# Design review: a helical minibinder against a muconolactone isomerase domain

The target is a bacterial muconolactone isomerase domain-containing protein, shown here as one chain: MILLGISKYPMQSAKEVAKRVMEIPRLPDNIKGKGNYAYTTKEGSVGLVIYEFDSSKADEAIEQINGAYWRFYDVPGLSYELIHCSKARDAAKRFLELS

The binder is a 94-residue helical minibinder, and the first incumbent is this sequence: SEKEELIELIRALAKKFIKIMAKLLGLSKKEEKKLEKKLKNAKTPKELIKAVNAIIKALGKAVKASKDNPEAEFWYDGYSFYFTILLARLKAMQ

In silico complex, binder last:
């Protein structure tokens, strides 16, 4: 199962984000970090993280990942989303089955 | 000061980066201490920027050499981004 973590914050919050990042523990053994990407715009920084975990333990994994993002809840201007995703091949296969 | 505060943040982040990466890559205590010494020996802001960039480069080579170590790659990518932001700010204060 794939979960995307998207975070956005203004550049004036970058130092506080860096301080909070040092408090994030390593990922639990049941969660794999598959990608860690970032970019900067005029509006601020955007982080994109890809997590993978066993679907049979999805509730636990989602709770742990959300707990990591909750560490940033009071950083000025920061927002985040957690998005469930399928591999494109699997999404396309389901679409063909429905059509 | 704002500059001194930024310098201390960069040092703390670099210490944490070395610890995490040494564990994930299985670096020896000697290798880890060598990286920590680069950080300790940096006395000026310019020396700190050079030391941190050298640490990033050394750990990046170790990540590539480890081949199939996706956890090390994940954390290397994450920490490298924050150094890009913070070092650019420190350089702009020179």
């Amino acid at each position: 199962m794939i979960l995307l973590g998207i975070s956005k914050y203004p550049m004036q919050s970058a130092k506080e984000v860096a301080k909070r990042v040092m408090e994030i523990p390593r990922l639990p053994d049941n969660i794999k970090g598959k990608g860690n990407y970032a970019y900067t715009t005029k509006e601020g920084s955007v982080g994109l993280v890809i997590y993978e975990f066993d679907s049979s333990k999805a509730d636990e994994a989602i709770e742990q990942i959300n707990g990591a993002y909750w560490r940033f809840y009071d950083v000025p201007g920061l927002s985040y989303e957690l998005i469930h995703c399928s591999k494109a091949r699997d999404a396309a296969k389901r679409f063909l089955e429905l059509s | 000061s704002e500059k001194e505060e930024l310098i201390e943040l960069i040092r703390a982040l670099a210490k944490k980066f070395i610890k995490i990466m040494a564990k994930l890559l299985g670096l020896s205590k000697k290798e880890e201490k060598k990286l920590e010494k680069k950080l300790k020996n940096a006395k000026t802001p310019k020396e700190l920027i050079k030391a941190v960039n050298a640490i990033i480069k050394a750990l990046g080579k170790a990540v590539k050499a480890s081949k199939d170590n996706p956890e090390a790659e994940f954390w290397y990518d994450g920490y490298s981004f924050y150094f890009t932001i913070l070092l650019a700010r420190l350089k702009a204060m020179q």

## The site

Every structure and every ranking below comes from computation, not from an experiment, so any statement about binding is a prediction.

The target offers a mixed surface. Its helices present Met11, Val17, Ala18, Val21 and Met22 alongside the positively charged Lys15 and Lys19. A loop carries Pro25, Arg26 and Leu27, and strands supply Gly33 to Asn36, Ala38, Thr40, Ser45 and Val49.

The binder meets this surface with helices 1 and 4. From helix 1, Leu6 and Leu9 lie against Lys15, while Ala12, Leu13 and Lys16 cover Met22. From helix 4, Phe74 sits among Leu27, Gly33, Gly35, Asn36 and Val49, and its backbone hydrogen-bonds to Asn36. Trp75 covers Pro25 and Arg26, Glu71 forms a salt bridge with Arg26, and Leu86 rests on Lys15.

## The Arg26 loop and the neighboring strands

The first candidate carries L24A, near the end of helix 1. It ranks lower, and the incumbent stays. Leu24 makes only a slight contact with the target's Arg26, and Ala24 has no reliably modelled position there. The shorter side chain probably gives up what little cover the leucine provides.

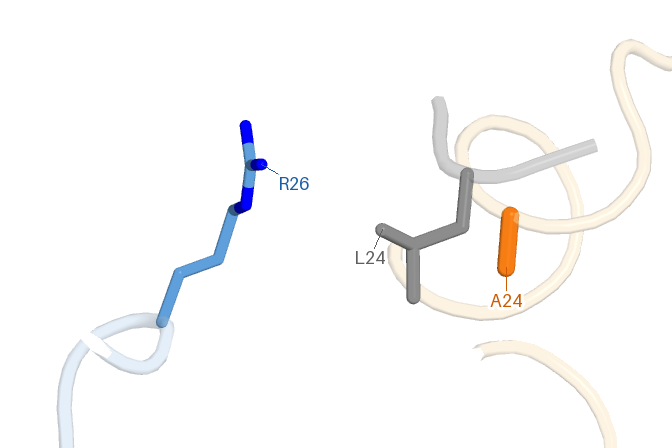
Close-up of L24A, with the old side chain in gray, the new one in orange and the target's Arg26 in blue. Dashes in these pictures mark polar contacts in a single prediction; the text counts only contacts that most of the models share.

Next comes W75Y, on helix 4. Predicted binding is stronger, and Tyr75 is carried forward. Trp75 covers Pro25 and Arg26; Tyr75 gives up Pro25 but keeps Arg26, and its side chain hydrogen-bonds to the backbone of Leu27. A likely reason is that tyrosine keeps an aromatic ring while adding a hydroxyl that suits this polar loop.

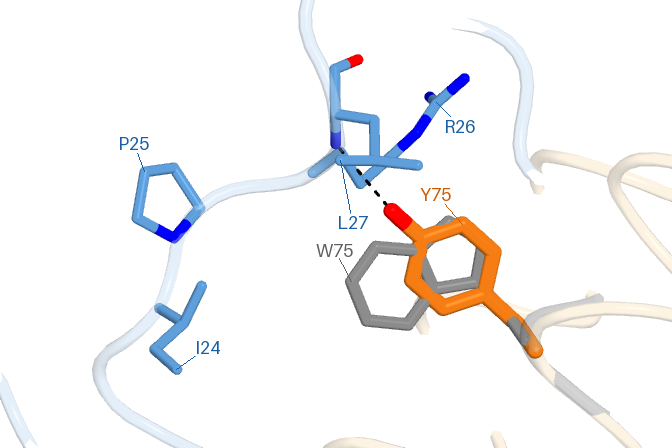
Close-up of W75Y beside the target's Ile24, Pro25, Arg26 and Leu27.

The following candidate combines F74Y and R89E, both on helix 4. The pair is predicted to be strongly deleterious, so neither is kept. Phe74 loses its well-defined place among Leu27, the glycines and Val49, and Glu89 is not confidently placed either. The added hydroxyl may suit the greasy part of this pocket poorly. Arg89 sits near Lys15, a like charge, so charge alone would not argue against glutamate; the pair leaves its share unresolved.

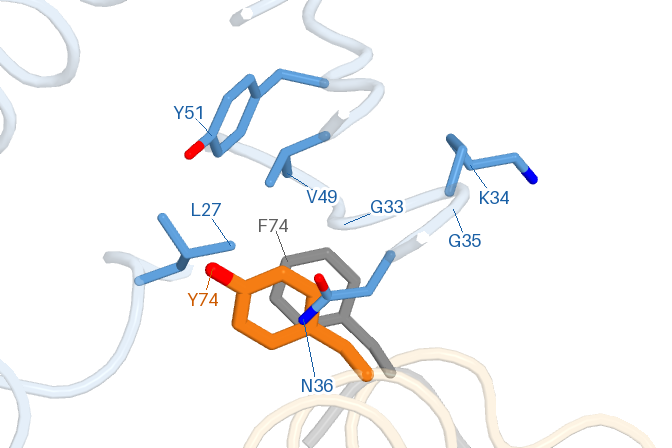
Close-up of F74Y, laid onto the earlier design's pose, with the target's Leu27, Gly33, Lys34, Gly35, Asn36, Val49 and Tyr51.

Y75E and L86M are then tried together. Predicted affinity is far lower, and the incumbent is unchanged. Neither new side chain settles into a dependable position, so Tyr75's contacts with Arg26 and Leu27 and Leu86's contact with Lys15 are all in doubt. Glutamate could in principle pair with Arg26, but it has no aromatic ring, which may matter more. The two effects cannot be separated here.

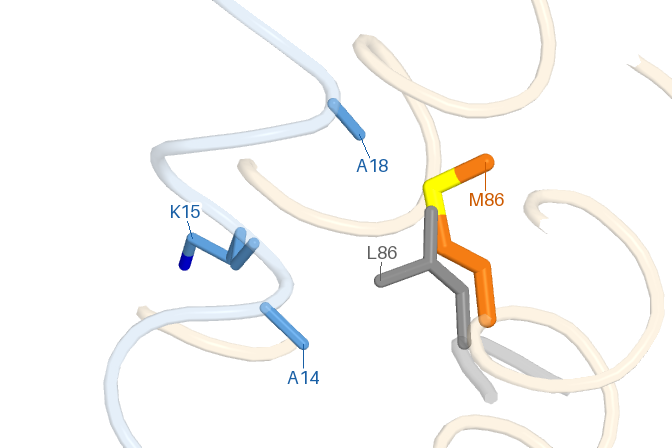
Close-up of L86M near the target's Ala14, Lys15 and Ala18.

Another pair joins L9K on helix 1 with Y75N on helix 4. It ranks far lower and is dropped. Leu9 covers Lys15, Ala18 and Lys19 in the incumbent, whereas the model is unsure of both Lys9 and Asn75. A lysine facing two target lysines would be expected to meet repulsion, although the change at 75 may account for much of the loss.

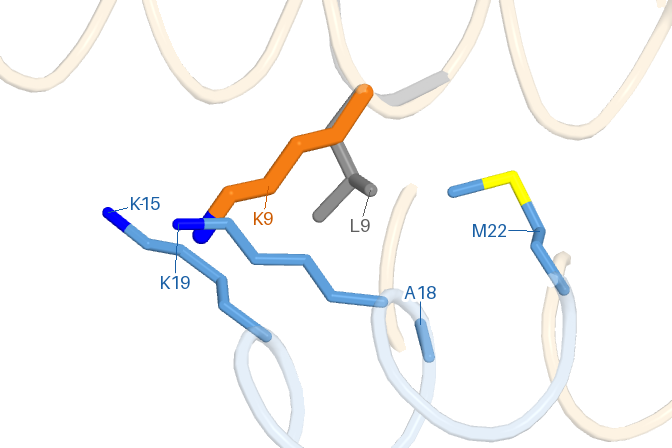
Close-up of L9K, laid onto the earlier design's pose, with the target's Lys15, Ala18, Lys19 and Met22.

K23Q, on helix 1, is paired with F74V. The modelled interaction gets weaker, and both substitutions are set aside. Gln23 removes a like charge near Arg26 but makes little contact of its own. Val74 keeps the backbone hydrogen bond to Asn36 and touches Lys34, yet loses Leu27 and Val49; Tyr75 also loses its contacts with the loop. Valine is probably too small to fill the space left by the ring.

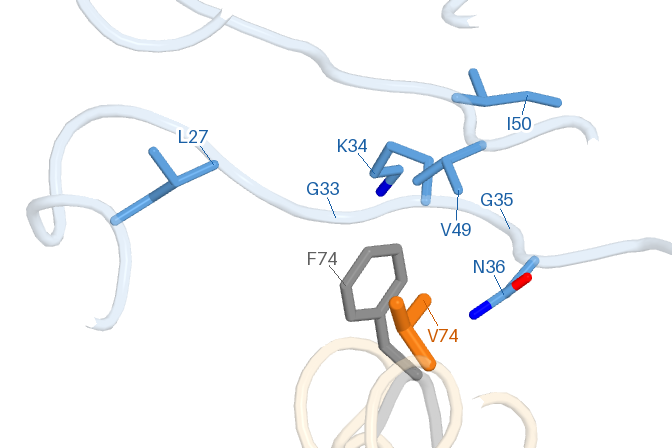
Close-up of F74V, with the target's Leu27, Gly33, Lys34, Gly35, Asn36, Val49 and Ile50.

L6Q and F74L form the next candidate. This pair is predicted to be highly deleterious, and the incumbent remains. The contacts of Leu6 with Lys15 and of Phe74 with its pocket both lose their confident placement. Leucine is greasy but not aromatic, which may be the shortfall at 74, while the polar Gln6 could also contribute.

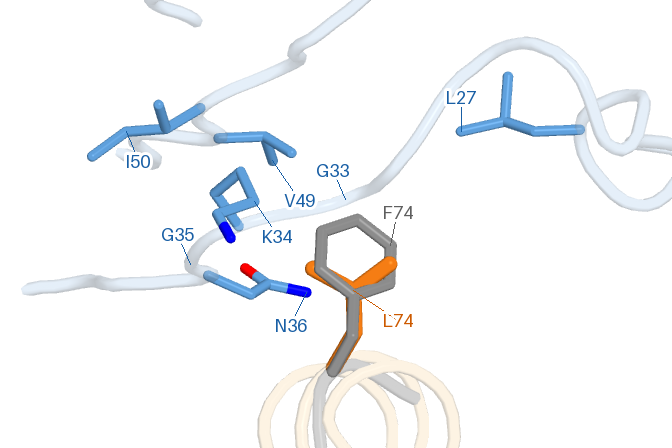
Close-up of F74L, with the target's Leu27, Gly33, Lys34, Gly35, Asn36, Val49 and Ile50.

Y75N now appears alone. It ranks far lower, so Tyr75 stays. Asn75 has no trustworthy pose against Arg26 or Leu27. Asparagine is polar but lacks the ring, and that is the probable cost. This single change is enough for a large loss, which leaves the effect of L9K in the earlier pair unknown.

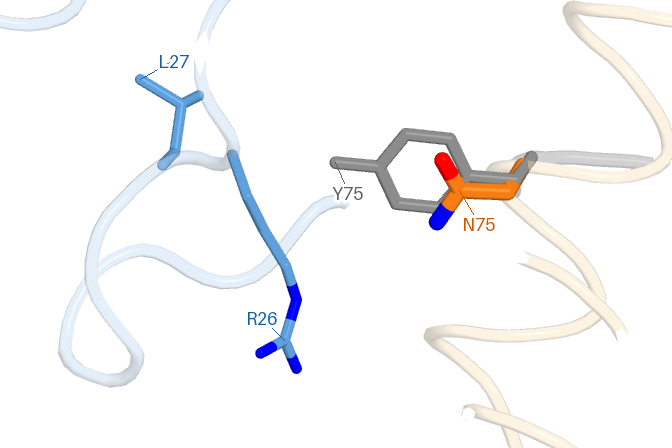
Close-up of Y75N beside the target's Arg26 and Leu27.

## Helix 1 at Met22 and the Thr40 strand

K16R and K23E, both on helix 1, are introduced together. Predicted binding is stronger, and both become part of the incumbent. Lys16 hydrogen-bonds through its side chain to the backbone of Met22; Arg16 does the same, reaches the backbone of Ile24 as well, and covers Met22. At 23, a lysine close to Arg26 gives way to a glutamate that forms a salt bridge with it. Replacing repulsion with attraction is a plausible source of gain, but the two contributions are not isolated.

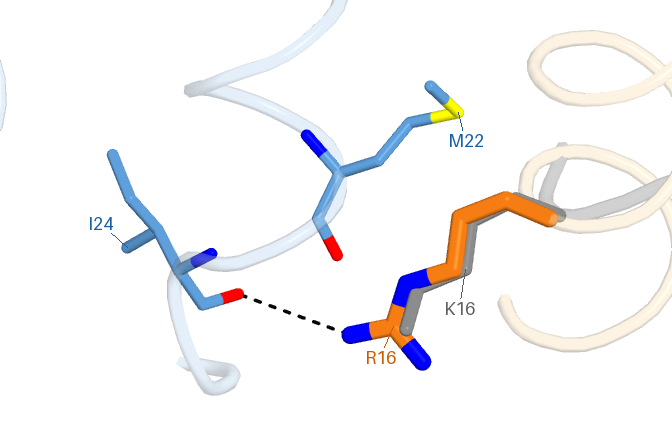
Close-up of K16R beside the target's Met22 and Ile24.

F81N follows, on helix 4. It ranks higher and is carried forward. The contacts do not readily explain this: Phe81 lies against Ala38, Thr40 and Ser45, while Asn81 only grazes Tyr9, Ala38 and Ser45. Perhaps a small polar side chain is better suited to the neighborhood of Thr40 and Ser45 than a large ring.

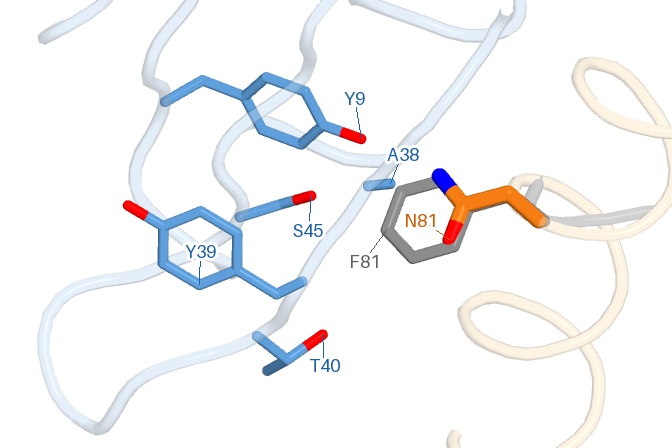
Close-up of F81N, with the target's Tyr9, Ala38, Tyr39, Thr40 and Ser45.

## Met22, the Asn36 pocket and Lys15

The next substitution is L13F, on helix 1. It is predicted to be neutral, and Leu13 stays. Leu13 touches Met22; the larger Phe13 also reaches Ala18 and Val21. The extra contact brings no predicted gain, perhaps because leucine already serves this greasy patch well enough.

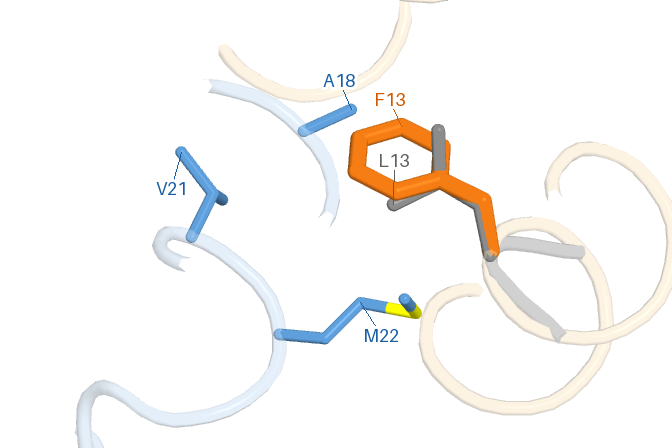
Close-up of L13F, with the target's Ala18, Val21 and Met22.

F74I tests position 74 by itself. Predicted affinity is lower, so Phe74 remains. Ile74 keeps Gly33, Gly35, Asn36 and the backbone hydrogen bond, but loses Leu27 and Val49. The likely lesson is that the hydrogen bond alone does not make up for the missing aromatic bulk.

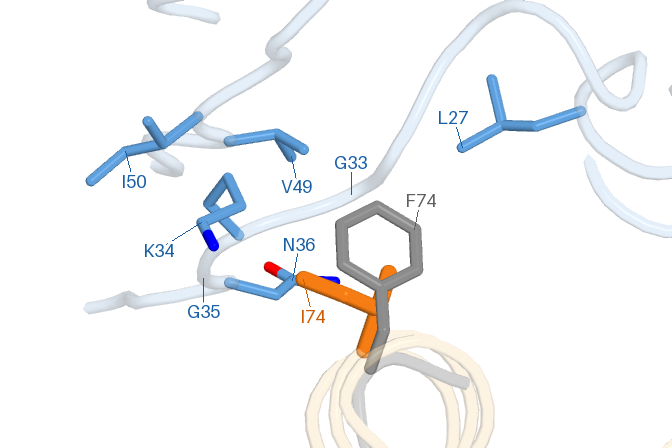
Close-up of F74I, with the target's Leu27, Gly33, Lys34, Gly35, Asn36, Val49 and Ile50.

A12V on helix 1 and L86M on helix 4 come as a pair. The modelled interaction gets much weaker, and neither is adopted. The listed contacts do not account for it: Val12 still meets Met22, Met86 touches Ala14 as well as Lys15, and the binder's Glu5 gains a salt bridge with Lys15. Only Tyr79's contact with Val21 disappears.

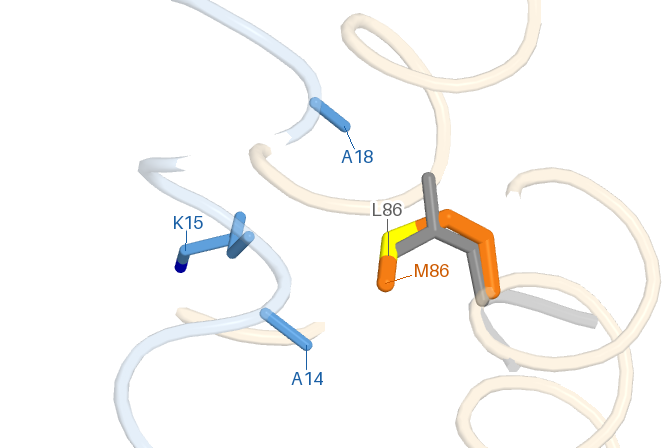
Close-up of L86M, with the target's Ala14, Lys15 and Ala18.

## The Lys34 and Met11 ends of helix 4

P70E and R89K sit toward opposite ends of helix 4. Together they rank higher, and both are carried forward. Pro70 makes slight contact with Gly33, whereas Glu70 lies against Lys34 and forms a salt bridge with it. Lys89 retains the side-chain hydrogen bond to the backbone of Met11 and also covers that residue. The new opposite-charge pair at Lys34 is a reasonable explanation, though the pair does not show how the gain is divided.

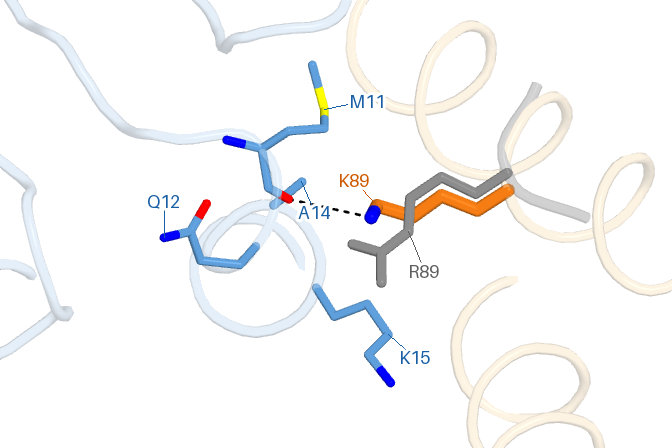
Close-up of R89K, with the target's Met11, Gln12, Ala14 and Lys15.

## The helix from Ala14 to Met22

L13F returns on the new incumbent, now with E47Q on helix 3. The pair changes the ranking little, and neither is kept. Phe13 again adds Ala18 and Val21 to the Met22 contact. Residue 47 has no steady contact with the target in either form, which probably explains its silence.

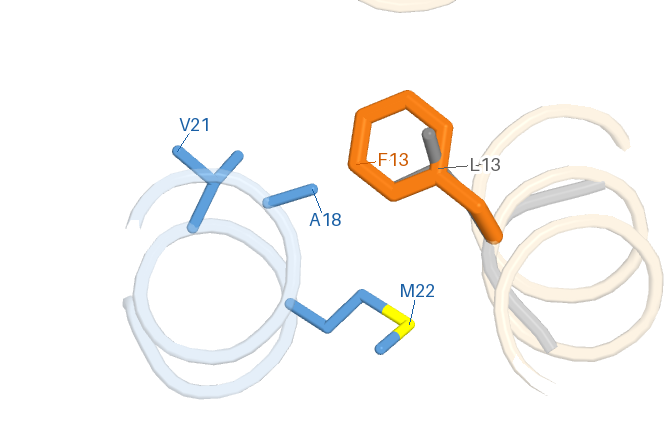
Close-up of L13F, with the target's Ala18, Val21 and Met22.

L86D is tried alone. It is predicted to be strongly deleterious, and Leu86 stays. Asp86 has no confident position near Lys15. Opposite charge might suggest a favorable pairing, but losing a greasy side chain here seems to cost more.

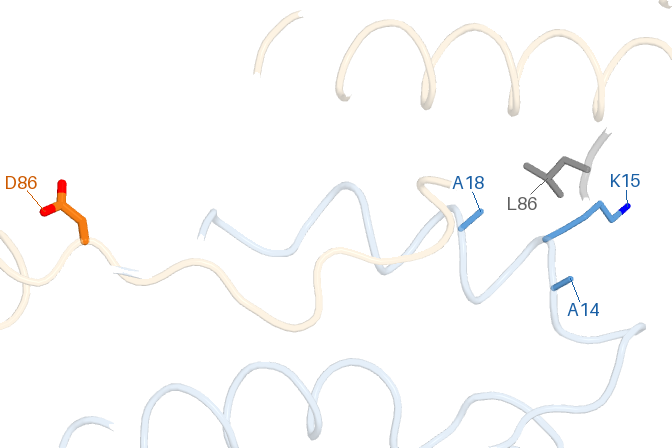
Close-up of L86D, laid onto the earlier design's pose, with the target's Ala14, Lys15 and Ala18.

L13F and Y82I are then combined. Predicted affinity is about the same, and the incumbent stands. Ile82 keeps Val21 and adds Ala18, Phe13 gains its usual neighbors, and Asp77 meets Asn36. Against that, Leu9 loses Lys19, Arg16 loses the backbone of Ile24, and Ile20 loses Arg26. These gains and losses may roughly cancel.

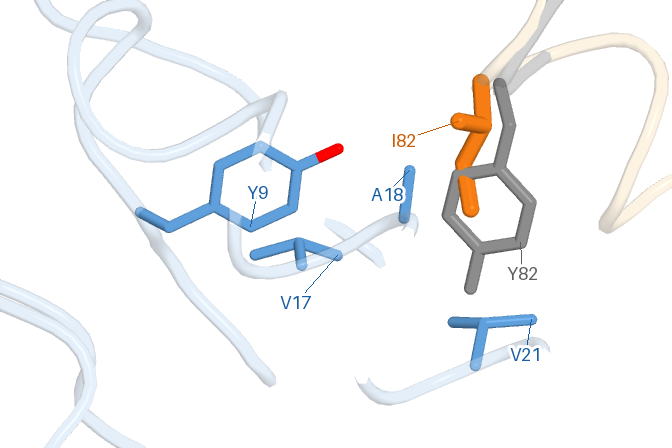
Close-up of Y82I, with the target's Tyr9, Val17, Ala18 and Val21.

## The final design

The overall best is the incumbent carrying W75Y, K16R, K23E, F81N, P70E and R89K, and it ranks far higher than the starting design. Its sequence is: SEKEELIELIRALAKRFIKIMAELLGLSKKEEKKLEKKLKNAKTPKELIKAVNAIIKALGKAVKASKDNEEAEFYYDGYSNYFTILLAKLKAMQ

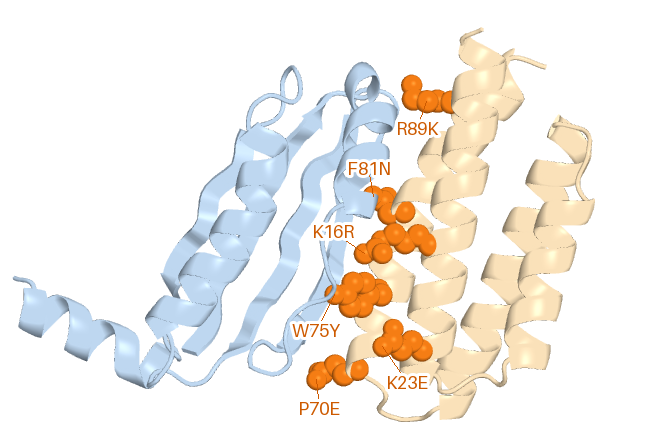
The whole final complex, with the target in pale blue, the binder in pale orange and the side chains that differ from the start as orange spheres.

## What this target wants from a binder

The predictions favor an aromatic anchor on helix 4. Position 74 wants phenylalanine: isoleucine alone ranks lower, and valine, leucine and tyrosine all appear in pairs that lose. Position 75 wants tyrosine, which outranks tryptophan and, by a wide margin, asparagine; glutamate fares badly too, but only alongside L86M.

Around Lys15, a greasy side chain matters. Leu86 is the clearest case, since aspartate alone is strongly deleterious, while methionine loses only in company. Leu6 and Leu9 are best kept, although their polar replacements were never tested alone. Leu24 also earns its place near Arg26.

The target's positive charges favor acidic partners at the rim: Glu23 and Glu71 for Arg26, Glu70 for Lys34. The gains at 23 and 70 came with K16R and R89K, so their individual worth is uncertain. An acid is not a substitute for the greasy or aromatic contacts at 86 and 75.

Some positions are forgiving. Position 13 accepts leucine or phenylalanine, and isoleucine at 82 looks tolerable beside Phe13. At 81, asparagine is preferred to phenylalanine, a reminder that more contact does not always mean stronger predicted binding.